Biochemist: The target is a MerR family transcriptional regulator from Actinomycetes: MSQDSAEQIDISADRHIQIGEVAERTELSIKTIRHYDDVGLVTPTERSVGGFRLYTETDVQRLLVIRRMKPLGFTLDEMRQLLGSLAILDSDAQGQDKAAAQAFLAECHT

The starting antibody Fv, with each chain numbered sequentially, is: VH: EVQLVESGGGLVQPGGSLRLSCAASEFTFTVLQRSWVRQAPGKGLEWVSVIFLDLNKWYADSVKGRFTISRDSSKNTLYLQMNSLRAEDTAVYYCARPGFRNEGPYWGQGTLVTVSS VL: DIQMTQPPSPLFASVGDRVTITCRASQSDLGEWAWYQQKPGKAPKLLIYKAFKISSGVPSRFSGSGSETEFTLTISSLQPDDFATYYCQQHVSVLATFGQGTKVEIK

Structure prediction before any mutation:
Amino acid sequence: MSQDSAEQIDISADRHIQIGEVAERTELSIKTIRHYDDVGLVTPTERSVGGFRLYTETDVQRLLVIRRMKPLGFTLDEMRQLLGSLAILDSDAQGQDKAAAQAFLAECHT
Amino acid sequence: EVQLVESGGGLVQPGGSLRLSCAASEFTFTVLQRSWVRQAPGKGLEWVSVIFLDLNKWYADSVKGRFTISRDSSKNTLYLQMNSLRAEDTAVYYCARPGFRNEGPYWGQGTLVTVSS
Amino acid sequence: DIQMTQPPSPLFASVGDRVTITCRASQSDLGEWAWYQQKPGKAPKLLIYKAFKISSGVPSRFSGSGSETEFTLTISSLQPDDFATYYCQQHVSVLATFGQGTKVEIK
């Protein structure tokens, strides 16, 4: 039943990574990675026809940020706010949204 | 301190539409991520929808396809567009923002929506 | 879906009683627990957030405790102002779930 995942070639040239490799690269359990998807913290970019989670390099980097932040006492909601701020800074968002994202990151530094 | 004020509630017939607004007193990152929570008369609290900083949106199954959450950052305002309203949508609708670090979440005072013929 | 269960209303108590309300989640490890107080005609008021932190302006007789799937709100000595409905909440991003509420009424 894995034949469908072979047809999920990324048009954007981003490499699709299945949850097993994601777990290996992030040193997070598969259960933890699934949990982060279930709560909407880091969701896979796509799912294969067979339903397998397909992650990108960007998703892996988000998980690595979470791994570093959680031991520092940040909650999952605070980490979502951080990830959202980083996404805004990397986007074509409006100036007020970027100013808010920059203010959030400054608050996190302290 | 950021304050939230809901408006746009009122009486509407079943099948009608209504748009709720939630104005924030200041522009800060916590007001870019907001939720709608509702409470039917004599009933408990029910989460309705959330919009995140990056504009991802989530809805309760009971309103999915009928309600649309959005925001206008230039006006510090969150909206809930409610279409195909039903009697069971009758409730006080609250707008809430998340807490951060040593600050808990904050809720507005609510706006009443009544759906009846 | 995560289900949150509180004791059924009403919970009868007298002024001075130690009152506990325990909320159970059907699954563990999801998020931050909060407790809200609500009186008729008023918006919910935050009492406890992040499971244990008392919100600003909330009397010290309120406390939160618990772990994993069980969280408890405690009122150490019930006051007349404390007759109200109490809601537990668990929140992680898109998983914002409330208990059904527990109304504390005078015995």
């Amino acid at each position: 039943m894995s034949q469908d995942s072979a047809e999920q070639i990324d048009i954007s040239a981003d490499r699709h990574i299945q949850i097993g490799e994601v777990a290996e690269r992030t040193e997070l359990s598969i259960k933890t990675i699934r949990h982060y998807d279930d709560v909407g913290l880091v969701t896979p970019t796509e799912r294969s026809v067979g339903g397998f989670r397909l992650y990108t390099e960007t998703d892996v980097q988000r998980l690595l940020v979470i791994r570093r932040m959680k031991p520092l006492g940040f909650t999952l909601d605070e980490m979502r706010q951080l990830l959202g701020s980083l996404a805004i800074l990397d986007s074509d968002a409006q100036g007020q949204d970027k100013a808010a994202a920059q203010a959030f990151l400054a608050e996190c530094h302290t | 301190e950021v304050q939230l004020v809901e408006s746009g509630g009122g009486l509407v017939q079943p099948g009608g539409s209504l748009r709720l607004s939630c104005a924030a007193s200041e522009f800060t990152f916590t007001v870019l991520q907001r939720s709608w929570v509702r409470q039917a008369p004599g009933k408990g609290l029910e989460w309705v929808s959330v919009i995140f900083l990056d504009l991802n949106k989530w809805y309760a199954d009971s309103v999915k396809g009928r309600f649309t959450i959005s925001r206008d950052s230039s006006k510090n305002t969150l909206y809930l567009q409610m279409n195909s309203l039903r009697a069971e949508d009758t409730a006080v609708y609250y707008c809430a923002r998340p807490g951060f670090r040593n600050e808990g979440p904050y809720w507005g005072q609510g706006t009443l929506v009544t759906v009846s013929s | 879906d995560i289900q949150m269960t509180q004791p059924p209303s009403p919970l009868f108590a007298s002024v001075g009683d130690r009152v506990t309300i325990t909320c159970r989640a059907s699954q563990s490890d999801l998020g931050e627990w909060a407790w809200y107080q609500q009186k008729p005609g008023k918006a919910p008021k935050l009492l406890i957030y992040k499971a244990f932190k008392i919100s600003s302006g909330v009397p010290s007789r309120f406390s939160g405790s618990g772990s994993e799937t069980e969280f408890t709100l405690t009122i150490s000595s019930l006051q007349p102002d404390d007759f109200a409905t109490y809601y537990c909440q668990q929140h992680v991003s898109v998983l914002a779930t409330f208990g059904q509420g527990t109304k504390v009424e005078i015995k």

Structural biologist: All the structures and outcomes we discuss are predicted by a model, not measured in an experiment.

Biochemist: What do heavy Pro98Gly and light Val94Tyr do to the starting design?

Structural biologist: Predicted affinity falls. Light Tyr94 keeps valine's contact with target Val39, reaches target Gly40 and hydrogen-bonds to the target Asp38 backbone. Heavy Gly98, however, loses proline's glancing contact with target Gln81, and heavy Phe29 leaves target Ala100 and Phe104. Glycine may loosen CDR-H3, though either swap could be responsible.

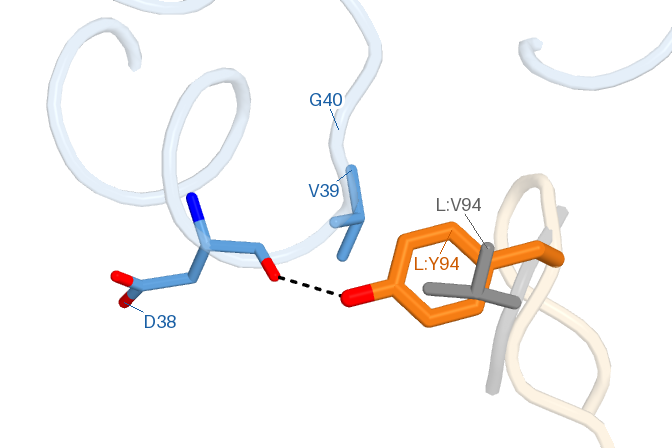
Light Val94Tyr is shown with the old side chain gray, the new one orange, and target Asp38, Val39 and Gly40 blue. These views use one predicted model apiece and draw its polar contacts as dashes; the discussion ignores those that don't recur across predictions.

Biochemist: What about heavy Phe100His with light Asp29Phe?

Structural biologist: This variant is expected to be a weaker binder. Heavy Phe100, in CDR-H3, lies against target Glu78, Phe104, Glu107 and Cys108, while the light Asp29 backbone hydrogen-bonds to target His35. The variant cannot be placed reliably, so I can only infer that the smaller, more polar histidine suits that partly greasy patch poorly.

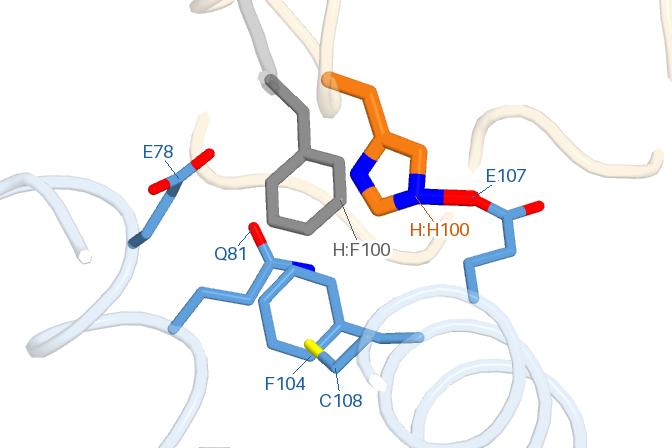
Heavy Phe100His is shown with target Glu78, Phe104, Glu107 and Cys108.

Biochemist: And heavy Leu53Ile with light Leu30Lys?

Structural biologist: Predicted affinity is about the same, so the starting design remains the current lead. Heavy residue 53, in CDR-H2, stays on target Gly84 and trades target Ser85 for Gln81. Light residue 30 has no lasting contact either way.

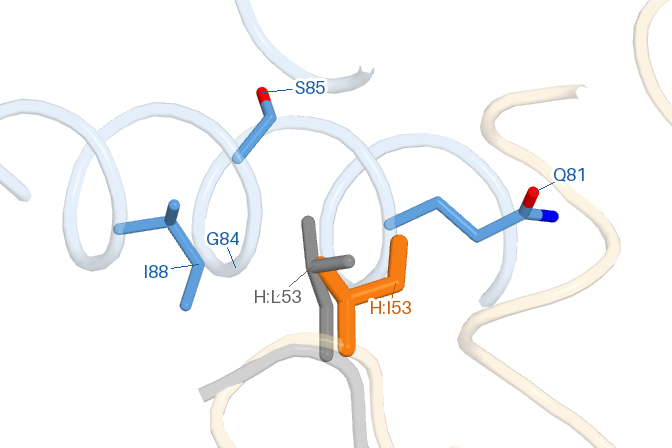
Heavy Leu53Ile appears beside target Gln81, Gly84 and Ser85.

Biochemist: How do heavy Phe52Tyr, heavy Pro98His and light Val94Pro fare?

Structural biologist: Together they are predicted to strengthen binding, and this becomes the current lead. Heavy Tyr52 keeps the ring contact with target Arg80, and both it and heavy His98 gain hydrogen bonds to target Asp77. Light residue 94 moves from target Val39 to Arg80, and light Ser93 also bonds to target Asp77. Surrounding that carboxylate with donors plausibly helps, but no swap can be credited alone.

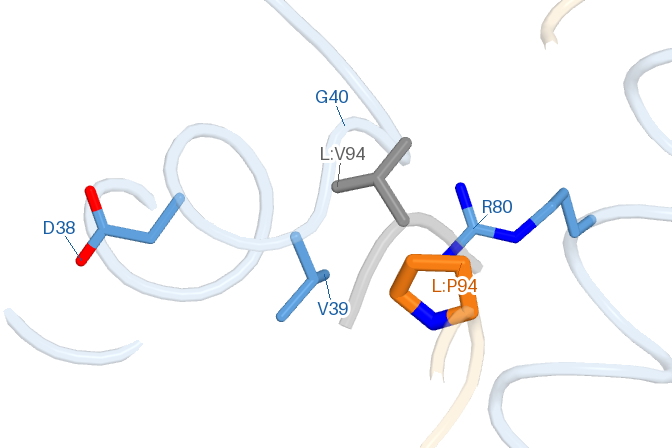
Light Val94Pro is shown with target Val39, Gly40 and Arg80.

Biochemist: From there, what happens with heavy Leu32His, heavy Tyr52Trp and light Pro94Leu?

Structural biologist: Predicted affinity falls sharply. In the current lead, heavy Leu32 touches target Phe104, while heavy Tyr52 and light Pro94 meet target Arg80. Tryptophan lacks the hydroxyl for target Asp77 and may crowd the site, but there is no dependable structure to check that against.

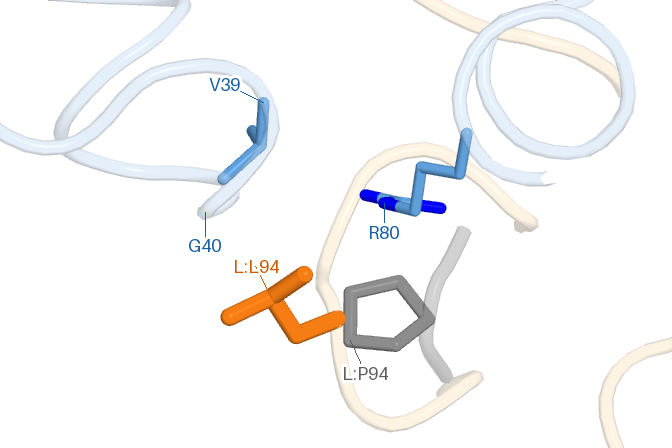
Light Pro94Leu appears near target Val39, Gly40 and Arg80.

Biochemist: What about heavy Phe27Ser and heavy Arg101Pro?

Structural biologist: The pair is computed to be unfavorable. Serine gives up the ring's contacts with target Gln96 and Ala100. Proline still touches target Glu78 but, having no amide hydrogen, lacks the backbone hydrogen bond to it. Arginine's contacts with target Leu72 and Phe74 also go, and neighboring heavy Phe100 loses some packing, suggesting a disturbed CDR-H3.

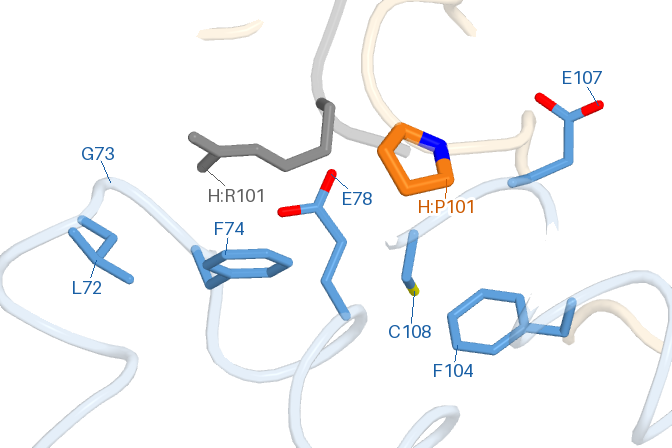
Heavy Arg101Pro is shown with target Leu72, Phe74 and Glu78.

Biochemist: Suppose the heavy chain takes Leu32Tyr, Leu53Ser and Phe100Trp.

Structural biologist: Expected binding hardly changes, and the current lead stays. Heavy Trp100 covers much the same patch as phenylalanine, and heavy Tyr32 keeps target Phe104 while adding Gln81. Heavy Ser53 only grazes the helix that leucine rests on, and the heavy Tyr52 bond to target Asp77 disappears. Gains and losses may cancel.

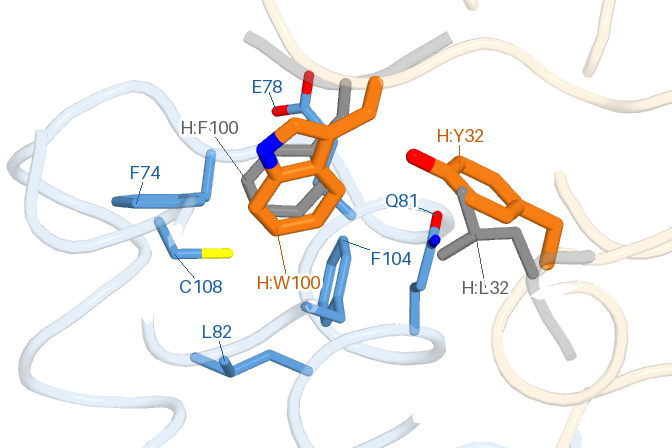
Heavy Phe100Trp and Leu32Tyr appear with target Phe74, Gln81, Phe104 and Cys108.

Biochemist: What do heavy Gln33Gly and light Val92Phe do?

Structural biologist: Predicted affinity rises, making this the current lead. Where heavy Gln33 leans on target Gln81, glycine forms a backbone hydrogen bond to it. In CDR-L3, light Phe92 reaches target His35 and Val39, where valine has no stable contact. Removing one side chain may allow a closer approach while enlarging the other fills a gap, though their effects cannot be separated.

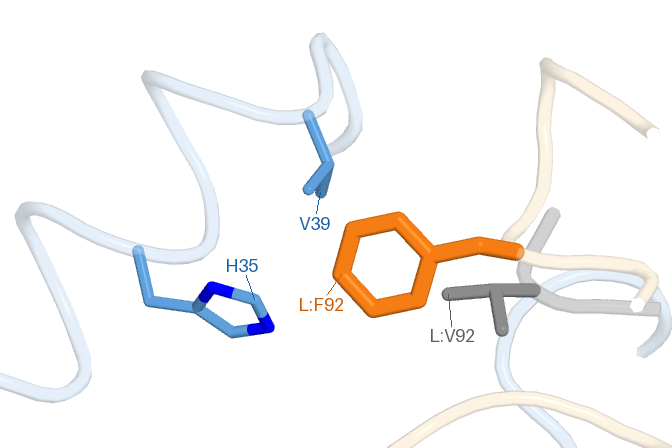
Light Val92Phe is shown with target His35 and Val39.

Biochemist: And heavy Leu32Phe with light Ala96Arg?

Structural biologist: They are computed to be roughly neutral and are not kept. Heavy Phe32 touches target Gln81 and Phe104 just as leucine does. Light Arg96 adds a salt bridge to target Asp77, but light His91 loses its contact there and light Glu32 its hydrogen bond to target Thr75, perhaps offsetting the gain.

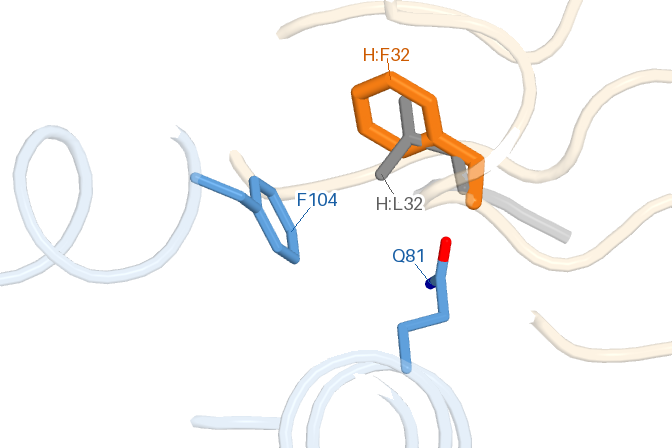
Heavy Leu32Phe appears beside target Gln81 and Phe104.

Biochemist: How about heavy Leu53Pro, heavy Trp58Tyr and light His91Asp?

Structural biologist: That combination is predicted to weaken binding. Heavy residue 53 shifts from target Ile88 and Asp97 to Gln81 and Gly84. Heavy residue 58 exchanges packing against target Arg80 for a hydrogen bond to the target Gly40 backbone. Light Asp91 bonds to the backbone of target Leu76 and Asp77, but its negative charge near that acid may be costly.

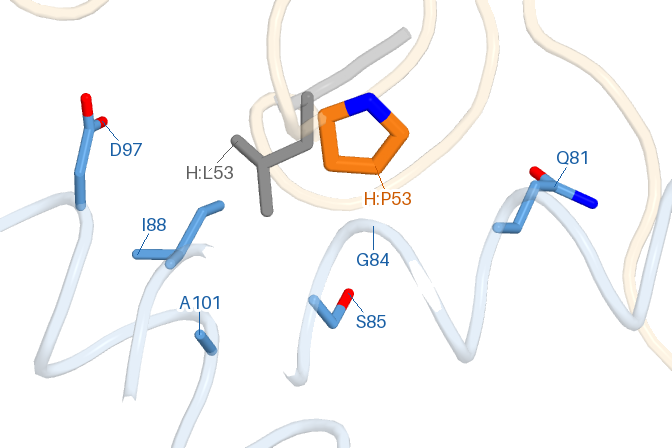
Heavy Leu53Pro is shown with target Gln81, Gly84, Ile88 and Asp97.

Biochemist: What comes of heavy Phe29Met and light Lys50Met?

Structural biologist: A weaker binder is expected. Heavy Met29 loses the ring's contact with target Glu107. In CDR-L2, light Met50 touches target Thr75 but cannot replace lysine's salt bridge to target Glu78. Either loss could matter.

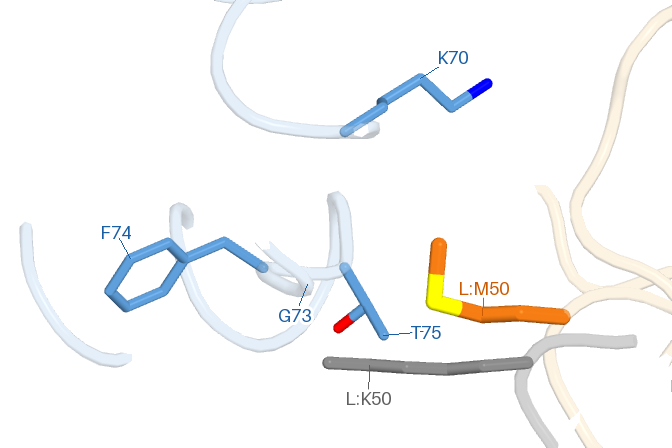
Light Lys50Met appears near target Phe74 and Thr75, with the old binder laid onto the new pose.

Biochemist: And Val31Thr, Tyr52Arg and Arg101Pro, all heavy?

Structural biologist: They are computed to be strongly unfavorable. In the current lead, heavy Val31 meets target Ala100 and Phe104, heavy Tyr52 bonds to target Asp77, and the heavy Arg101 backbone bonds to target Glu78. The new arrangement is too uncertain to read. Arginine may be repelled by target Arg80, and proline may again cost the backbone bond.

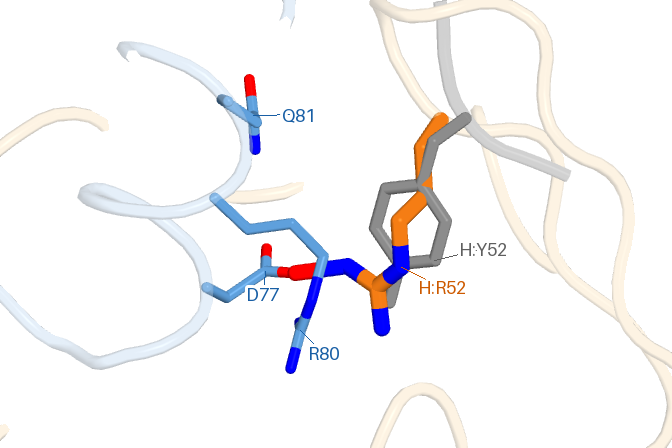
Heavy Tyr52Arg is shown with target Asp77, Arg80 and Gln81.

Biochemist: What if the heavy chain carries Leu53Arg, Asp54Glu and Phe100Val?

Structural biologist: Predicted affinity falls. Heavy Phe100 spans target Phe74, Glu78, Leu82, Phe104 and Cys108, of which valine retains only Phe104. Heavy Arg53 merely brushes the target, and heavy Glu54 loses aspartate's contact with target Gly84. Valine is probably too small for the patch, although the other swaps may contribute.

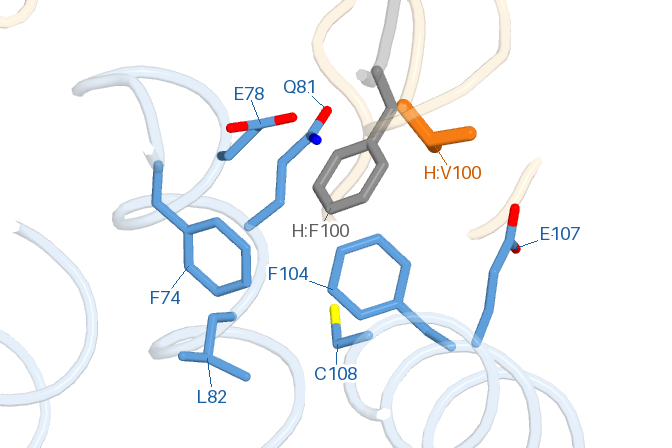
Heavy Phe100Val appears with target Phe74, Leu82, Phe104 and Cys108.

Biochemist: How does heavy Thr30Ser do with heavy Leu53Pro?

Structural biologist: Predicted affinity holds about level, so neither is kept. Heavy Ser30 hydrogen-bonds to target Asp97, whereas threonine only skims target Ala100. Proline again settles on target Gln81 and Gly84, and heavy Arg71, in the framework, loses its salt bridge to target Asp97, possibly an even trade.

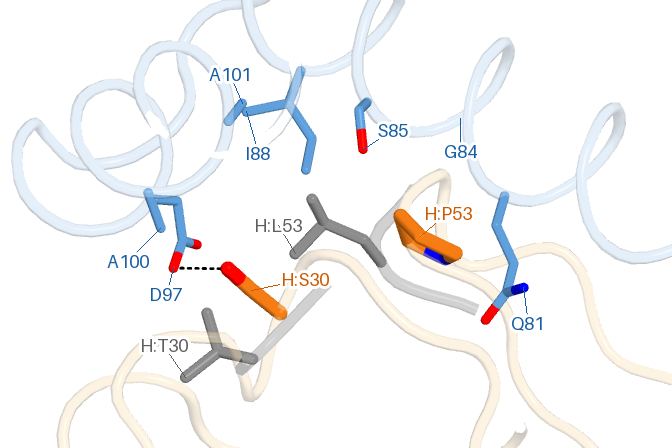
Heavy Leu53Pro and Thr30Ser are shown with target Gln81, Gly84, Asp97 and Ala100.

Biochemist: And heavy Thr28Ser with heavy Leu53Pro?

Structural biologist: Again, little change in binding is predicted. Heavy residue 28 has no persistent contact in either form, and proline makes the same shift. The heavy Arg71 salt bridge goes with no new bond in its place, which suggests it is dispensable.

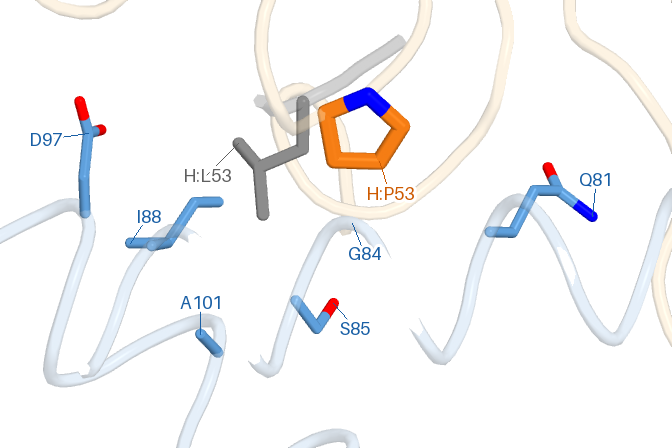
Heavy Leu53Pro appears beside target Gln81, Gly84, Ile88 and Asp97.

Biochemist: What about heavy Leu53Pro with heavy Asp54Gly?

Structural biologist: This is expected to bind about as well as the current lead, which stays. Proline again rests on target Gln81 and Gly84, while glycine reduces aspartate's packing on target Gly84 to a faint touch. This stretch of CDR-H2 seems tolerant.

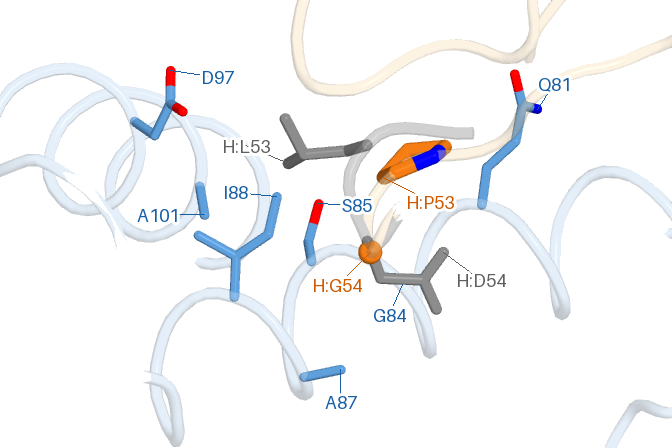
Heavy Leu53Pro and Asp54Gly are shown with target Gln81, Gly84 and Ile88.

Biochemist: What do heavy Tyr52Phe and heavy Phe100Tyr do?

Structural biologist: They are predicted to weaken binding greatly. Heavy Phe52 keeps its packing but cannot hydrogen-bond to target Asp77. Heavy Tyr100 loses target Phe74 and Leu82, and the heavy Gly99 backbone bond to target Gln81 goes too. A hydroxyl seems to be removed from a polar site and added to a greasy one. Still, the variant with heavy Trp100 loses the same bond to target Asp77 without a net penalty, so that loss alone may not explain the drop.

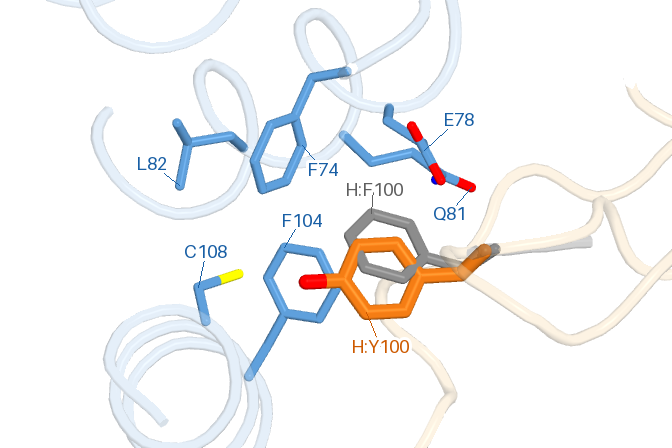
Heavy Phe100Tyr appears with target Phe74, Leu82, Phe104 and Cys108.

Biochemist: Which design comes out best overall?

Structural biologist: The one with heavy Gln33Gly, Phe52Tyr and Pro98His, plus light Val92Phe and Val94Pro. It is expected to be a much stronger binder than the start, with moderate confidence in its modelled interface. Its sequence is: VH: EVQLVESGGGLVQPGGSLRLSCAASEFTFTVLGRSWVRQAPGKGLEWVSVIYLDLNKWYADSVKGRFTISRDSSKNTLYLQMNSLRAEDTAVYYCARHGFRNEGPYWGQGTLVTVSS VL: DIQMTQPPSPLFASVGDRVTITCRASQSDLGEWAWYQQKPGKAPKLLIYKAFKISSGVPSRFSGSGSETEFTLTISSLQPDDFATYYCQQHFSPLATFGQGTKVEIK

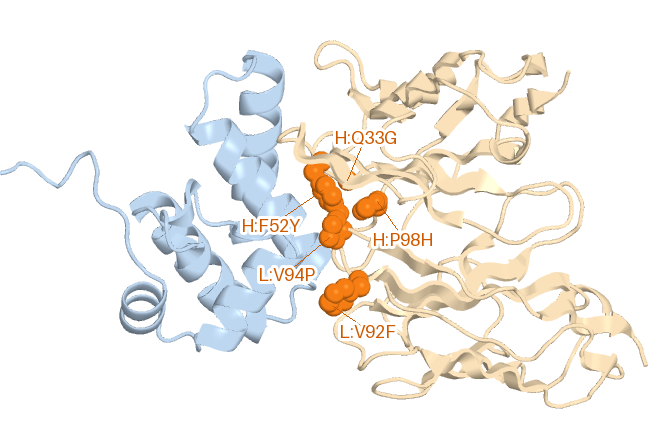
The final complex shows the target in pale blue and the binder in pale orange, with side chains that differ from the start as orange spheres.

Biochemist: So what does this target want from a binder?

Structural biologist: The predictions favor a polar center flanked by hydrophobic packing, though every variant combines swaps, so individual roles are inferred. In the center, target Asp77 takes hydrogen bonds from heavy Tyr52, heavy His98 and light Ser93. Target Gln81 meets the backbones of heavy Gly33 and Gly99, and target Glu78 pairs with positively charged light Lys50. The rings of heavy Tyr52, heavy Trp58 and light Pro94 lie against target Arg80.

On one flank, they favor a large, nonpolar aromatic at heavy 100, with phenylalanine covering target Phe74, Leu82, Phe104 and Cys108 and tryptophan apparently tolerated. On the other, they favor a ring at light 92 against target His35 and Val39. Heavy 32 accepts leucine, phenylalanine or tyrosine, and heavy 53 accepts several uncharged residues.

They disfavor variants with histidine, valine or tyrosine at heavy 100, proline at heavy 101, a replacement for heavy Tyr52, an acid at light 91, or methionine in place of light Lys50.